# Substitutions in a nanobody against a bacterial four-helix bundle

The target is a bacterial four-helix bundle protein. Its binding site is a largely helical surface that mixes hydrophobic and charged side chains.

Target sequence: MGNFKDLRVWQDAMELVVDIYQICRTDAFARDYGLRDQLQRSAVSIPSNIAEGDERGTNKESIRFFNIAKGSVAETITQLLIAYRVGYLDEKELHQLEEKAEKIRASLKNLIKARKNTSYR

Starting nanobody (VHH) sequence: QVQLVESGGGMVQPGGSLRLSCAASGFTLIDYASSWVRRAPGKGPEWVSTISARGGFTSYADSVKGRFTISRDNAKNTLYLQMNSLKPEDTALYYCTALGVTYDGGKIEPLDYWGQGTQVTVSS

In silico complex, binder last:
Amino acid sequence: MGNFKDLRVWQDAMELVVDIYQICRTDAFARDYGLRDQLQRSAVSIPSNIAEGDERGTNKESIRFFNIAKGSVAETITQLLIAYRVGYLDEKELHQLEEKAEKIRASLKNLIKARKNTSYR
Amino acid sequence: QVQLVESGGGMVQPGGSLRLSCAASGFTLIDYASSWVRRAPGKGPEWVSTISARGGFTSYADSVKGRFTISRDNAKNTLYLQMNSLKPEDTALYYCTALGVTYDGGKIEPLDYWGQGTQVTVSS
């Protein structure tokens, strides 16, 4: 049983959450309560499910939560693309946030693969 | 005890420059997305600029792009706003803010700190 706060992927996910909350406070974004709330919820789900997966007693359960986190990354990326297309983000902001999200997704894929090699623990 | 303290405000002529500072204590500013927000007389708050947590990007309101620059000195735990080509419309009380998140009891919640503000007055 490890300390999930020491996982690099969890730390990266927390950084993404902070950045998403901050962009949601800009004037362009703040008036769209619906997209703002959805984006914040999907972003928060990422580190929350990483923490849950790391705390589980079996690799099978850990993988389940890591897959939920990975799905939340895809949802976050989609909502960032929507924000860009409706004019809430410029291209530079989108690229930087999407790149952070993609790094997290790649790390989750590797973590899931590693846990599959030790299944039934 | 968490504190954000702004300084560097004052009176300046149109076209002039000022640099605002915001000293943070009780927390480490690099872990937060940091912003400047201003409130002109009789108006609500207007977002001015943000620097992301741990860096990576900055963003600016259209009204200040090309004239204002946000920066952070992590060693001094201090946020800055360099304001050039100041206009009377920039007259306002300028607040430093820091936005982070906590992870406690399995929940992630936003954490929002504000300073008391520093006055900038641009007039001839």

All structures and binding outcomes here are computed rather than measured. Numbering is sequential along each chain, not by antibody convention. Each trial modifies the baseline, the best design so far.

## 1. R54Y

What is the expected affinity change for R54Y? A decrease. Arg54, in the binder's CDR2 loop, forms a salt bridge with target Glu15. The tyrosine variant cannot be placed reliably, and a rigid ring may fit this spot poorly.

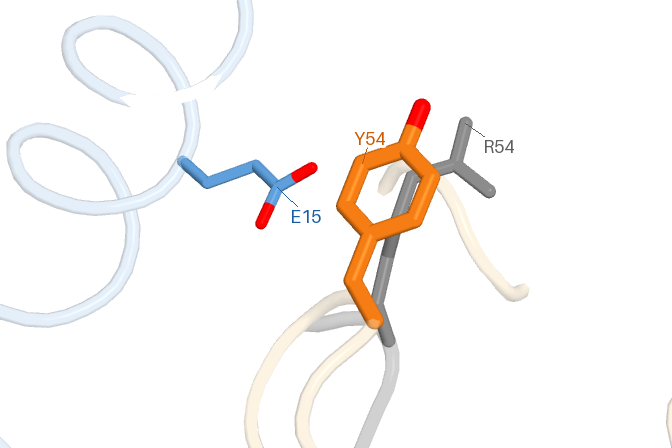
R54Y beside target Glu15, with the old side chain gray, the new one orange and the target blue. Dashes in these pictures mark polar contacts in a single prediction; the text follows the consensus of the predictions, so the two can differ.

## 2. Y103H

Does Y103H give better predicted affinity than the baseline? No, far poorer. Tyr103 in CDR3 rests against target Phe4, Trp10 and Ala51. Smaller, more polar histidine probably covers this hydrophobic patch less well, though its position is uncertain.

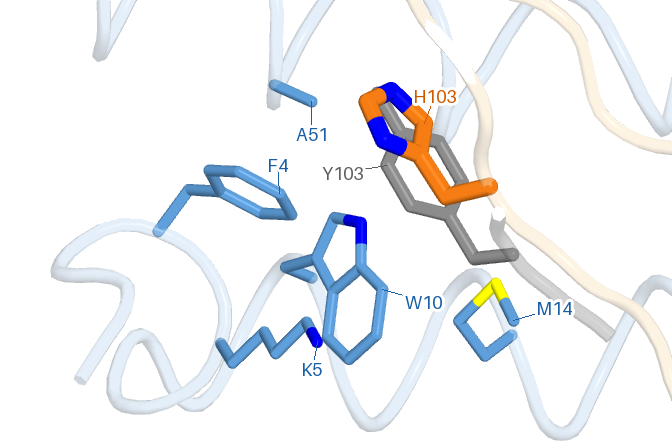
Y103H with target Phe4, Trp10, Met14 and Ala51.

## 3. R54H

Does R54H sacrifice predicted binding strength? Yes, it does. Mostly uncharged histidine replaces the binder arginine paired with target Glu15, and no dependable binding arrangement emerges. As with tyrosine, the ring may be awkward here.

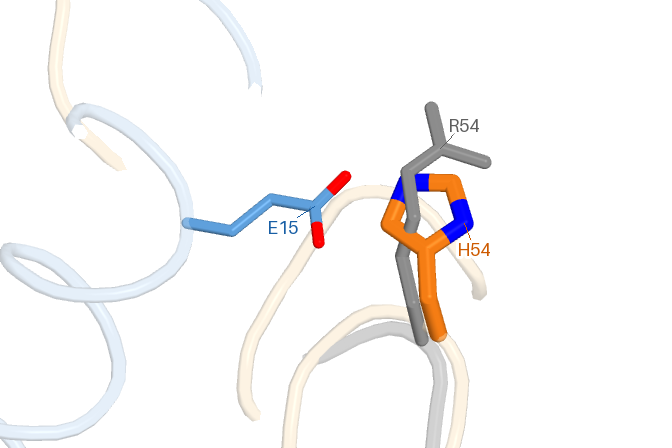
R54H beside target Glu15.

## 4. V101G

Is V101G predicted to be better, worse or a tie? Much worse. Val101 in CDR3 lies against target Met14 and Val18. The variant's placement is unclear, but removing the side chain presumably leaves a gap over these nonpolar residues.

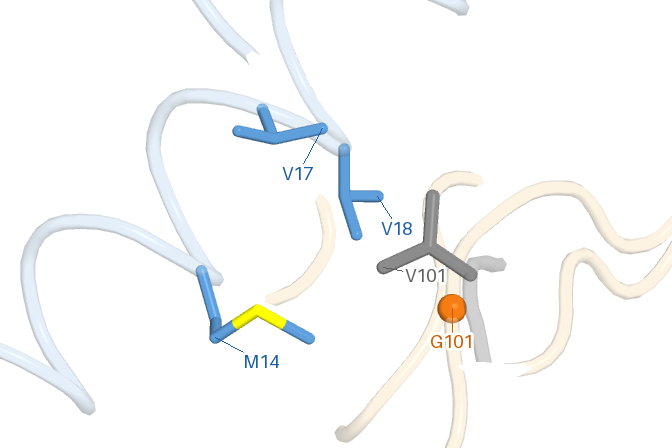
V101G laid onto the baseline's pose, with target Met14, Val17 and Val18.

## 5. T97I and D112E

Does modelled binding drop with T97I and D112E together? Yes, steeply. In CDR3, Thr97 grazes target Arg25, while Asp112 forms a salt bridge with it. Glutamate keeps the charge but may reach too far, and isoleucine adds nonpolar bulk. The resulting complex is uncertain, and neither substitution can be blamed alone.

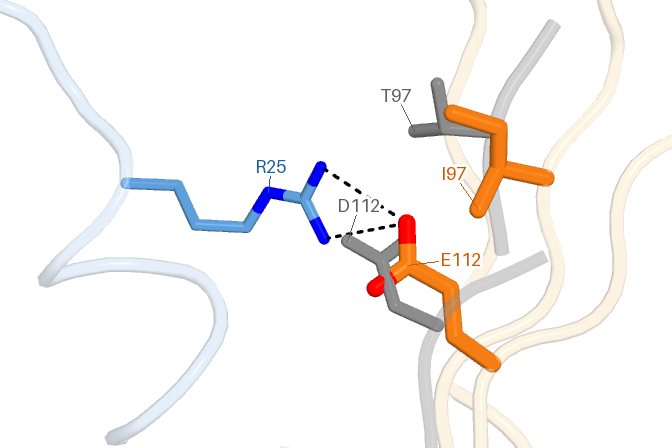
T97I and D112E around target Arg25.

## 6. L99W

Is L99W neutral for predicted binding? No, it is strongly detrimental. Leu99 in CDR3 nestles against target Tyr21, Gln22 and Arg25. Tryptophan may be too large for that space, though there is no trustworthy structure to show it.

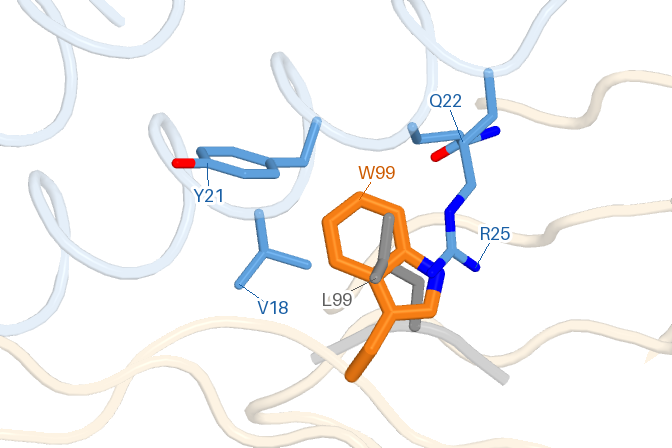
L99W with target Val18, Tyr21, Gln22 and Arg25.

## 7. T97D

What affinity change is expected for T97D? A decrease. Binder Thr97 only brushes target Arg25. An acid near arginine might seem attractive, yet the variant finds no well-defined position. The contacts do not explain the loss.

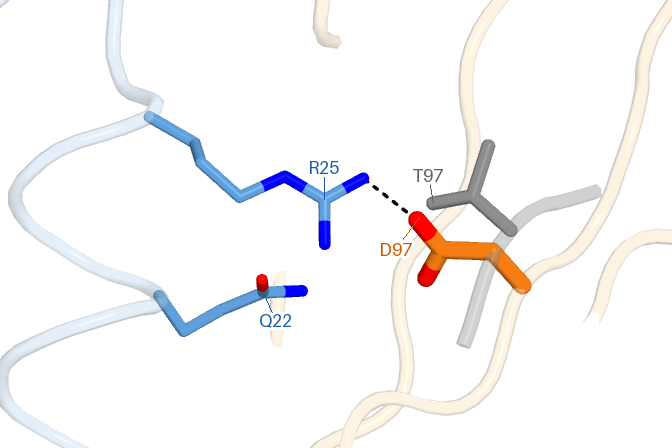
T97D near target Gln22 and Arg25.

## 8. R54G

Does R54G improve on the baseline's predicted affinity? Yes, and it is carried forward. The binder gives up its salt bridge to target Glu15, which Gly54 scarcely reaches. That pairing therefore appears dispensable. Since tyrosine and histidine both fare worse than arginine, small size or backbone freedom may matter more here than charge.

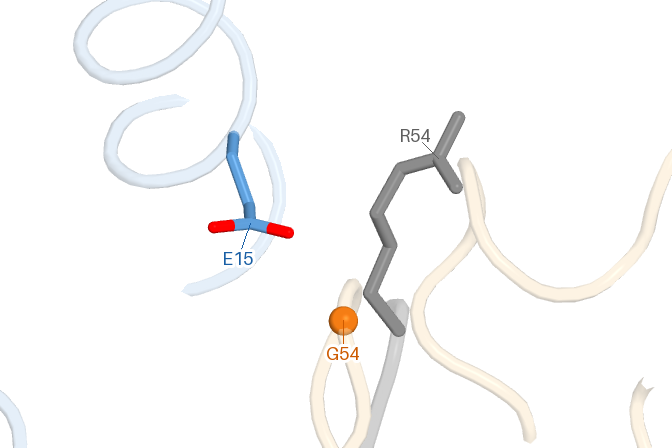
R54G beside target Glu15.

## 9. D112S

Does D112S sacrifice computed binding strength? Yes, a great deal. Binder Asp112 pairs with target Arg25, and neutral serine cannot make that salt bridge. The variant's binding geometry is unresolved, but together with trial 5 it suggests that both charge and reach may matter.

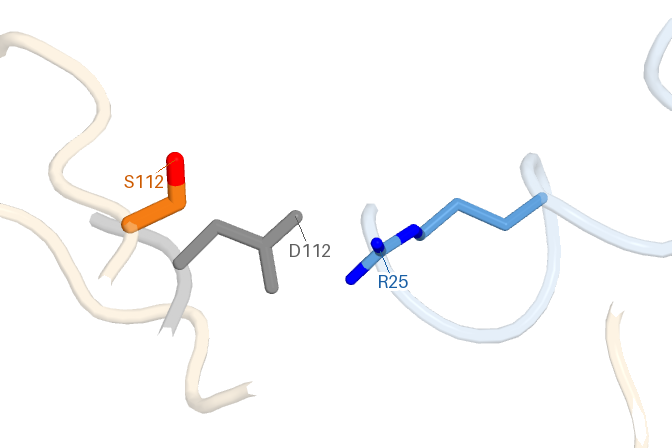
D112S beside target Arg25.

## 10. L99W

With binder Gly54 now present, is L99W predicted to be better, worse or a tie? Much worse again. Binder Leu99 still meets target Tyr21, Gln22 and Arg25, and the tryptophan variant again lacks a reliable placement. The change in CDR2 apparently does not relieve the likely crowding in CDR3.

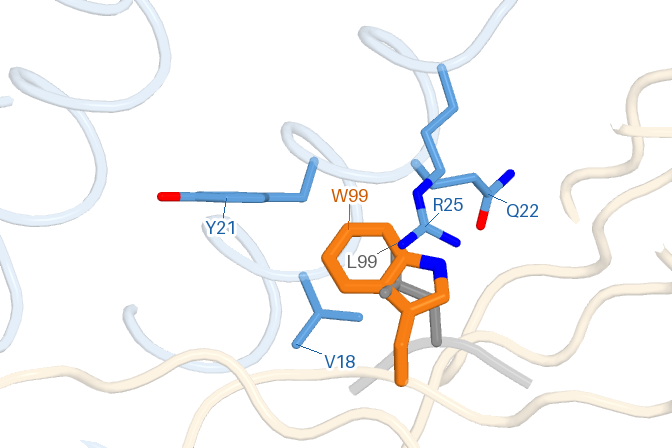
L99W with target Val18, Tyr21, Gln22 and Arg25.

## 11. S52G

Does modelled binding drop with S52G? No, it climbs sharply, and the variant becomes the baseline. Ser52 in CDR2 lightly touches target Asp19 and Lys100; glycine only skims the former.

The main changes lie nearby. The backbones of binder Gly55 and Thr58 gain hydrogen bonds to target Lys100 and Gln96, respectively, and binder Ser59 gains one to target Glu93. Binder Thr50 loses its bond to target Gln22. Glycine may let the loop settle more favorably against the target.

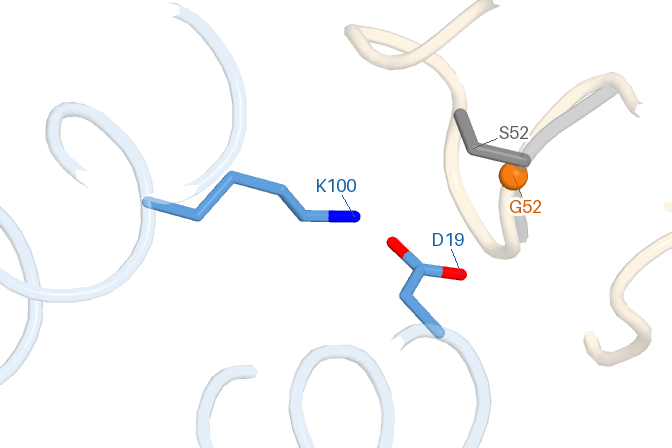
S52G near target Asp19 and Lys100.

## 12. G55E and P110V

Are G55E and P110V together neutral for predicted binding? No, the pair is beneficial and joins the baseline. In CDR2, Glu55 lacks glycine's backbone hydrogen bond to target Lys100, making only glancing contact with that residue and target Glu15. In CDR3, Pro110 has no steady contact at this stage, whereas valine sits against target Tyr21.

Binder Phe57, Val101 and Tyr103 also gain contacts with target Asp19, Val17 and Ser48, respectively. Better packing may explain the gain, but neither substitution is tested alone.

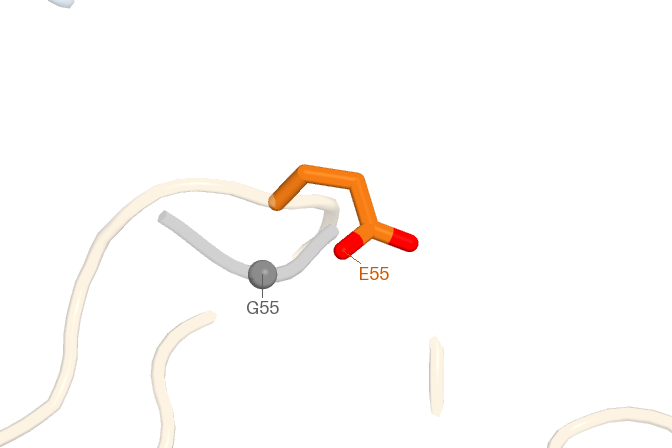
G55E, with no target residue close enough to be drawn.

## 13. G54Y

What is the expected affinity change for G54Y? A large decrease. Binder Gly54 makes only marginal contact with target Glu15, and with tyrosine the complex becomes uncertain. This supports the inference that rings suit this part of the loop poorly.

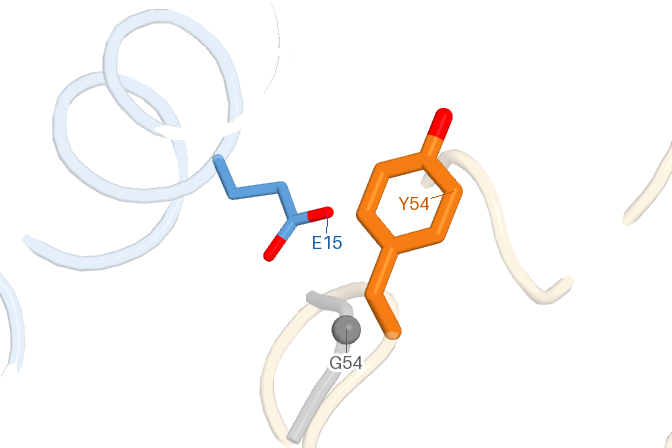
G54Y beside target Glu15.

## 14. F57Q

Does F57Q give better predicted affinity than the baseline? No, far poorer. Phe57 in CDR2 lies among target Asp19, Ile23, Glu93, Gln96 and Leu97. Flexible, polar glutamine probably cannot replace the ring's broad hydrophobic face, although its own contacts cannot be assigned.

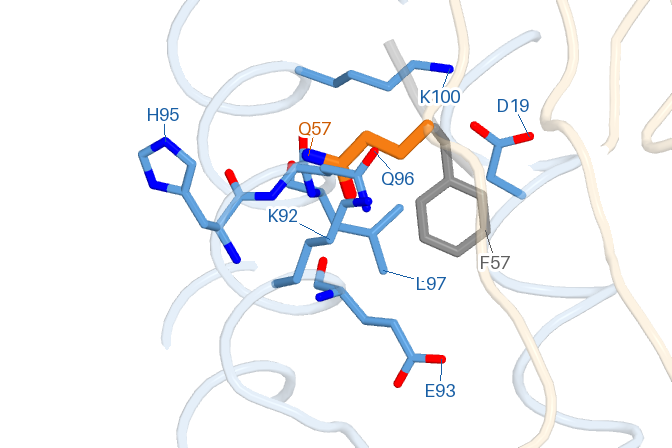
F57Q laid onto the baseline's pose, with target Asp19, Glu93, Gln96 and Leu97.

## 15. F57Y

Does F57Y sacrifice predicted binding strength? Yes, though less than F57Q. Binder Tyr57 keeps phenylalanine's contacts except that with target Glu93, while binder Thr50 regains its hydrogen bond to target Gln22. The ring seems to preserve most of the fit, but the added hydroxyl may be costly to accommodate.

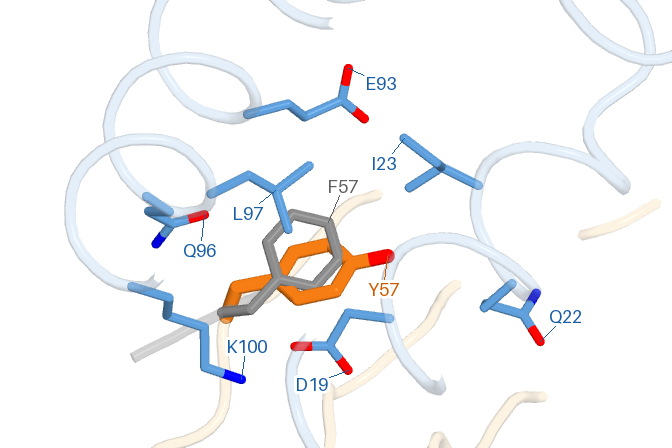
F57Y among target Asp19, Ile23, Glu93, Gln96 and Leu97.

## 16. A53W and I108F

Is the variant with A53W and I108F predicted to be better, worse or a tie? Much worse. Ala53 in CDR2 touches target Glu15 and Val18, and its backbone hydrogen-bonds to target Asp19 and Lys100. Ile108 in CDR3 meets target Val44. Either larger ring could disrupt a close fit, but the variant has no reliable structure and their effects cannot be separated.

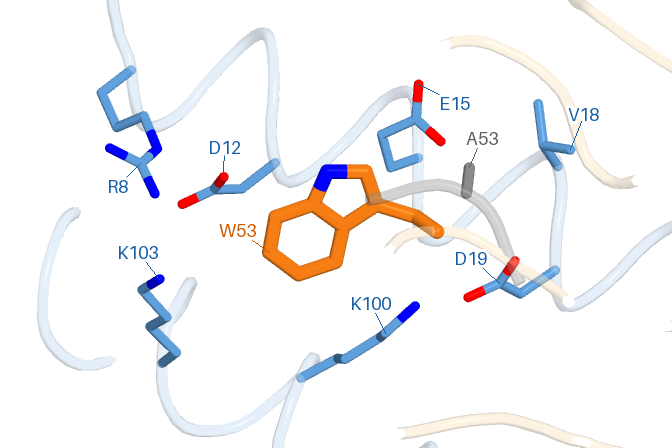
A53W with target Glu15, Val18, Asp19 and Lys100.

## 17. T50S and F57M

Does modelled binding drop with T50S and F57M? Yes, sharply. In CDR2, Ser50 keeps threonine's contact with target Gln22 and adds a hydrogen bond. Binder Met57 retains target Glu93, Gln96 and Leu97 but loses Asp19 and Ile23.

Binder Thr58 and Ser59 also lose their hydrogen bonds, and new contacts with target Met14 and Gln22 do not compensate. Losing the ring is a plausible cause, given F57Q, but this pair does not isolate it.

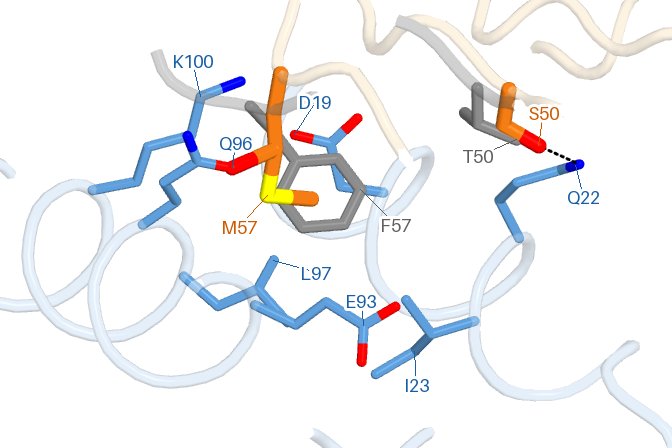
T50S and F57M with target Asp19, Gln22, Ile23, Glu93, Gln96 and Leu97.

## 18. S59Y

Is S59Y neutral for predicted binding? No, it is strongly detrimental. Ser59 in CDR2 hydrogen-bonds to target Glu93; tyrosine leans on target Ile23 and Glu93 without that bond. Binder Phe57 loses those same partners, and binder Thr58 loses its backbone bond to target Gln96. Despite some gains elsewhere, the new ring appears to displace a well-placed neighbor.

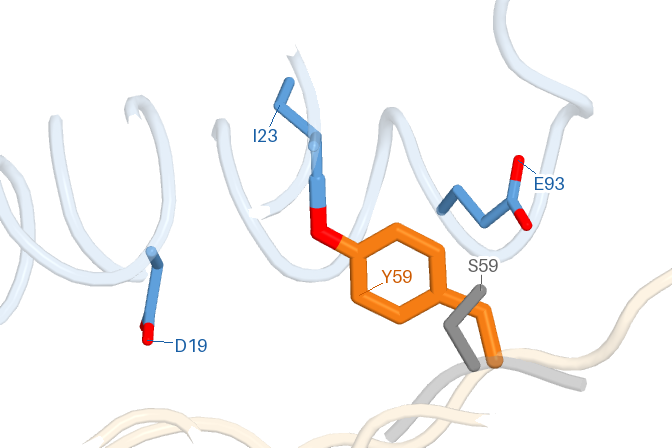
S59Y with target Asp19, Ile23 and Glu93.

## What the target wants from a binder

The best design, from trial 12, carries S52G, R54G, G55E and P110V. It is predicted to bind far better than the start, with a confidently modelled interface.

Final sequence: QVQLVESGGGMVQPGGSLRLSCAASGFTLIDYASSWVRRAPGKGPEWVSTIGAGEGFTSYADSVKGRFTISRDNAKNTLYLQMNSLKPEDTALYYCTALGVTYDGGKIEVLDYWGQGTQVTVSS

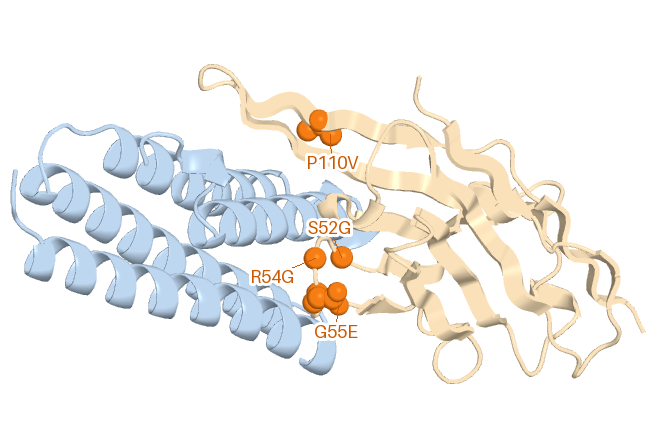
The final complex, with the target pale blue, the binder pale orange and side chains that differ from the start as orange spheres.

In CDR3, the predictions favor closely sized, largely hydrophobic side chains: Leu99 against target Tyr21, Gln22 and Arg25; Val101 against target Val17, Val18 and Tyr21; and Tyr103 over the patch around target Phe4 and Trp10. Binder Asp112 supplies a short acid for target Arg25. Binder Val110, against target Tyr21, is supported only in combination with Glu55 in CDR2.

In CDR2, they favor Phe57 spanning target Ile23 and Leu97, a small polar Ser59 for target Glu93, and glycines at positions 52 and 54. The backbones of binder Ala53 and Thr58 supply hydrogen bonds to target Asp19, Lys100 and Gln96.

The predictions disfavor rings at binder positions 54, 59 and 99, aspartate at 97, stripping the side chain at 101, more polar replacements at 57 and 103, and losing the charge at 112.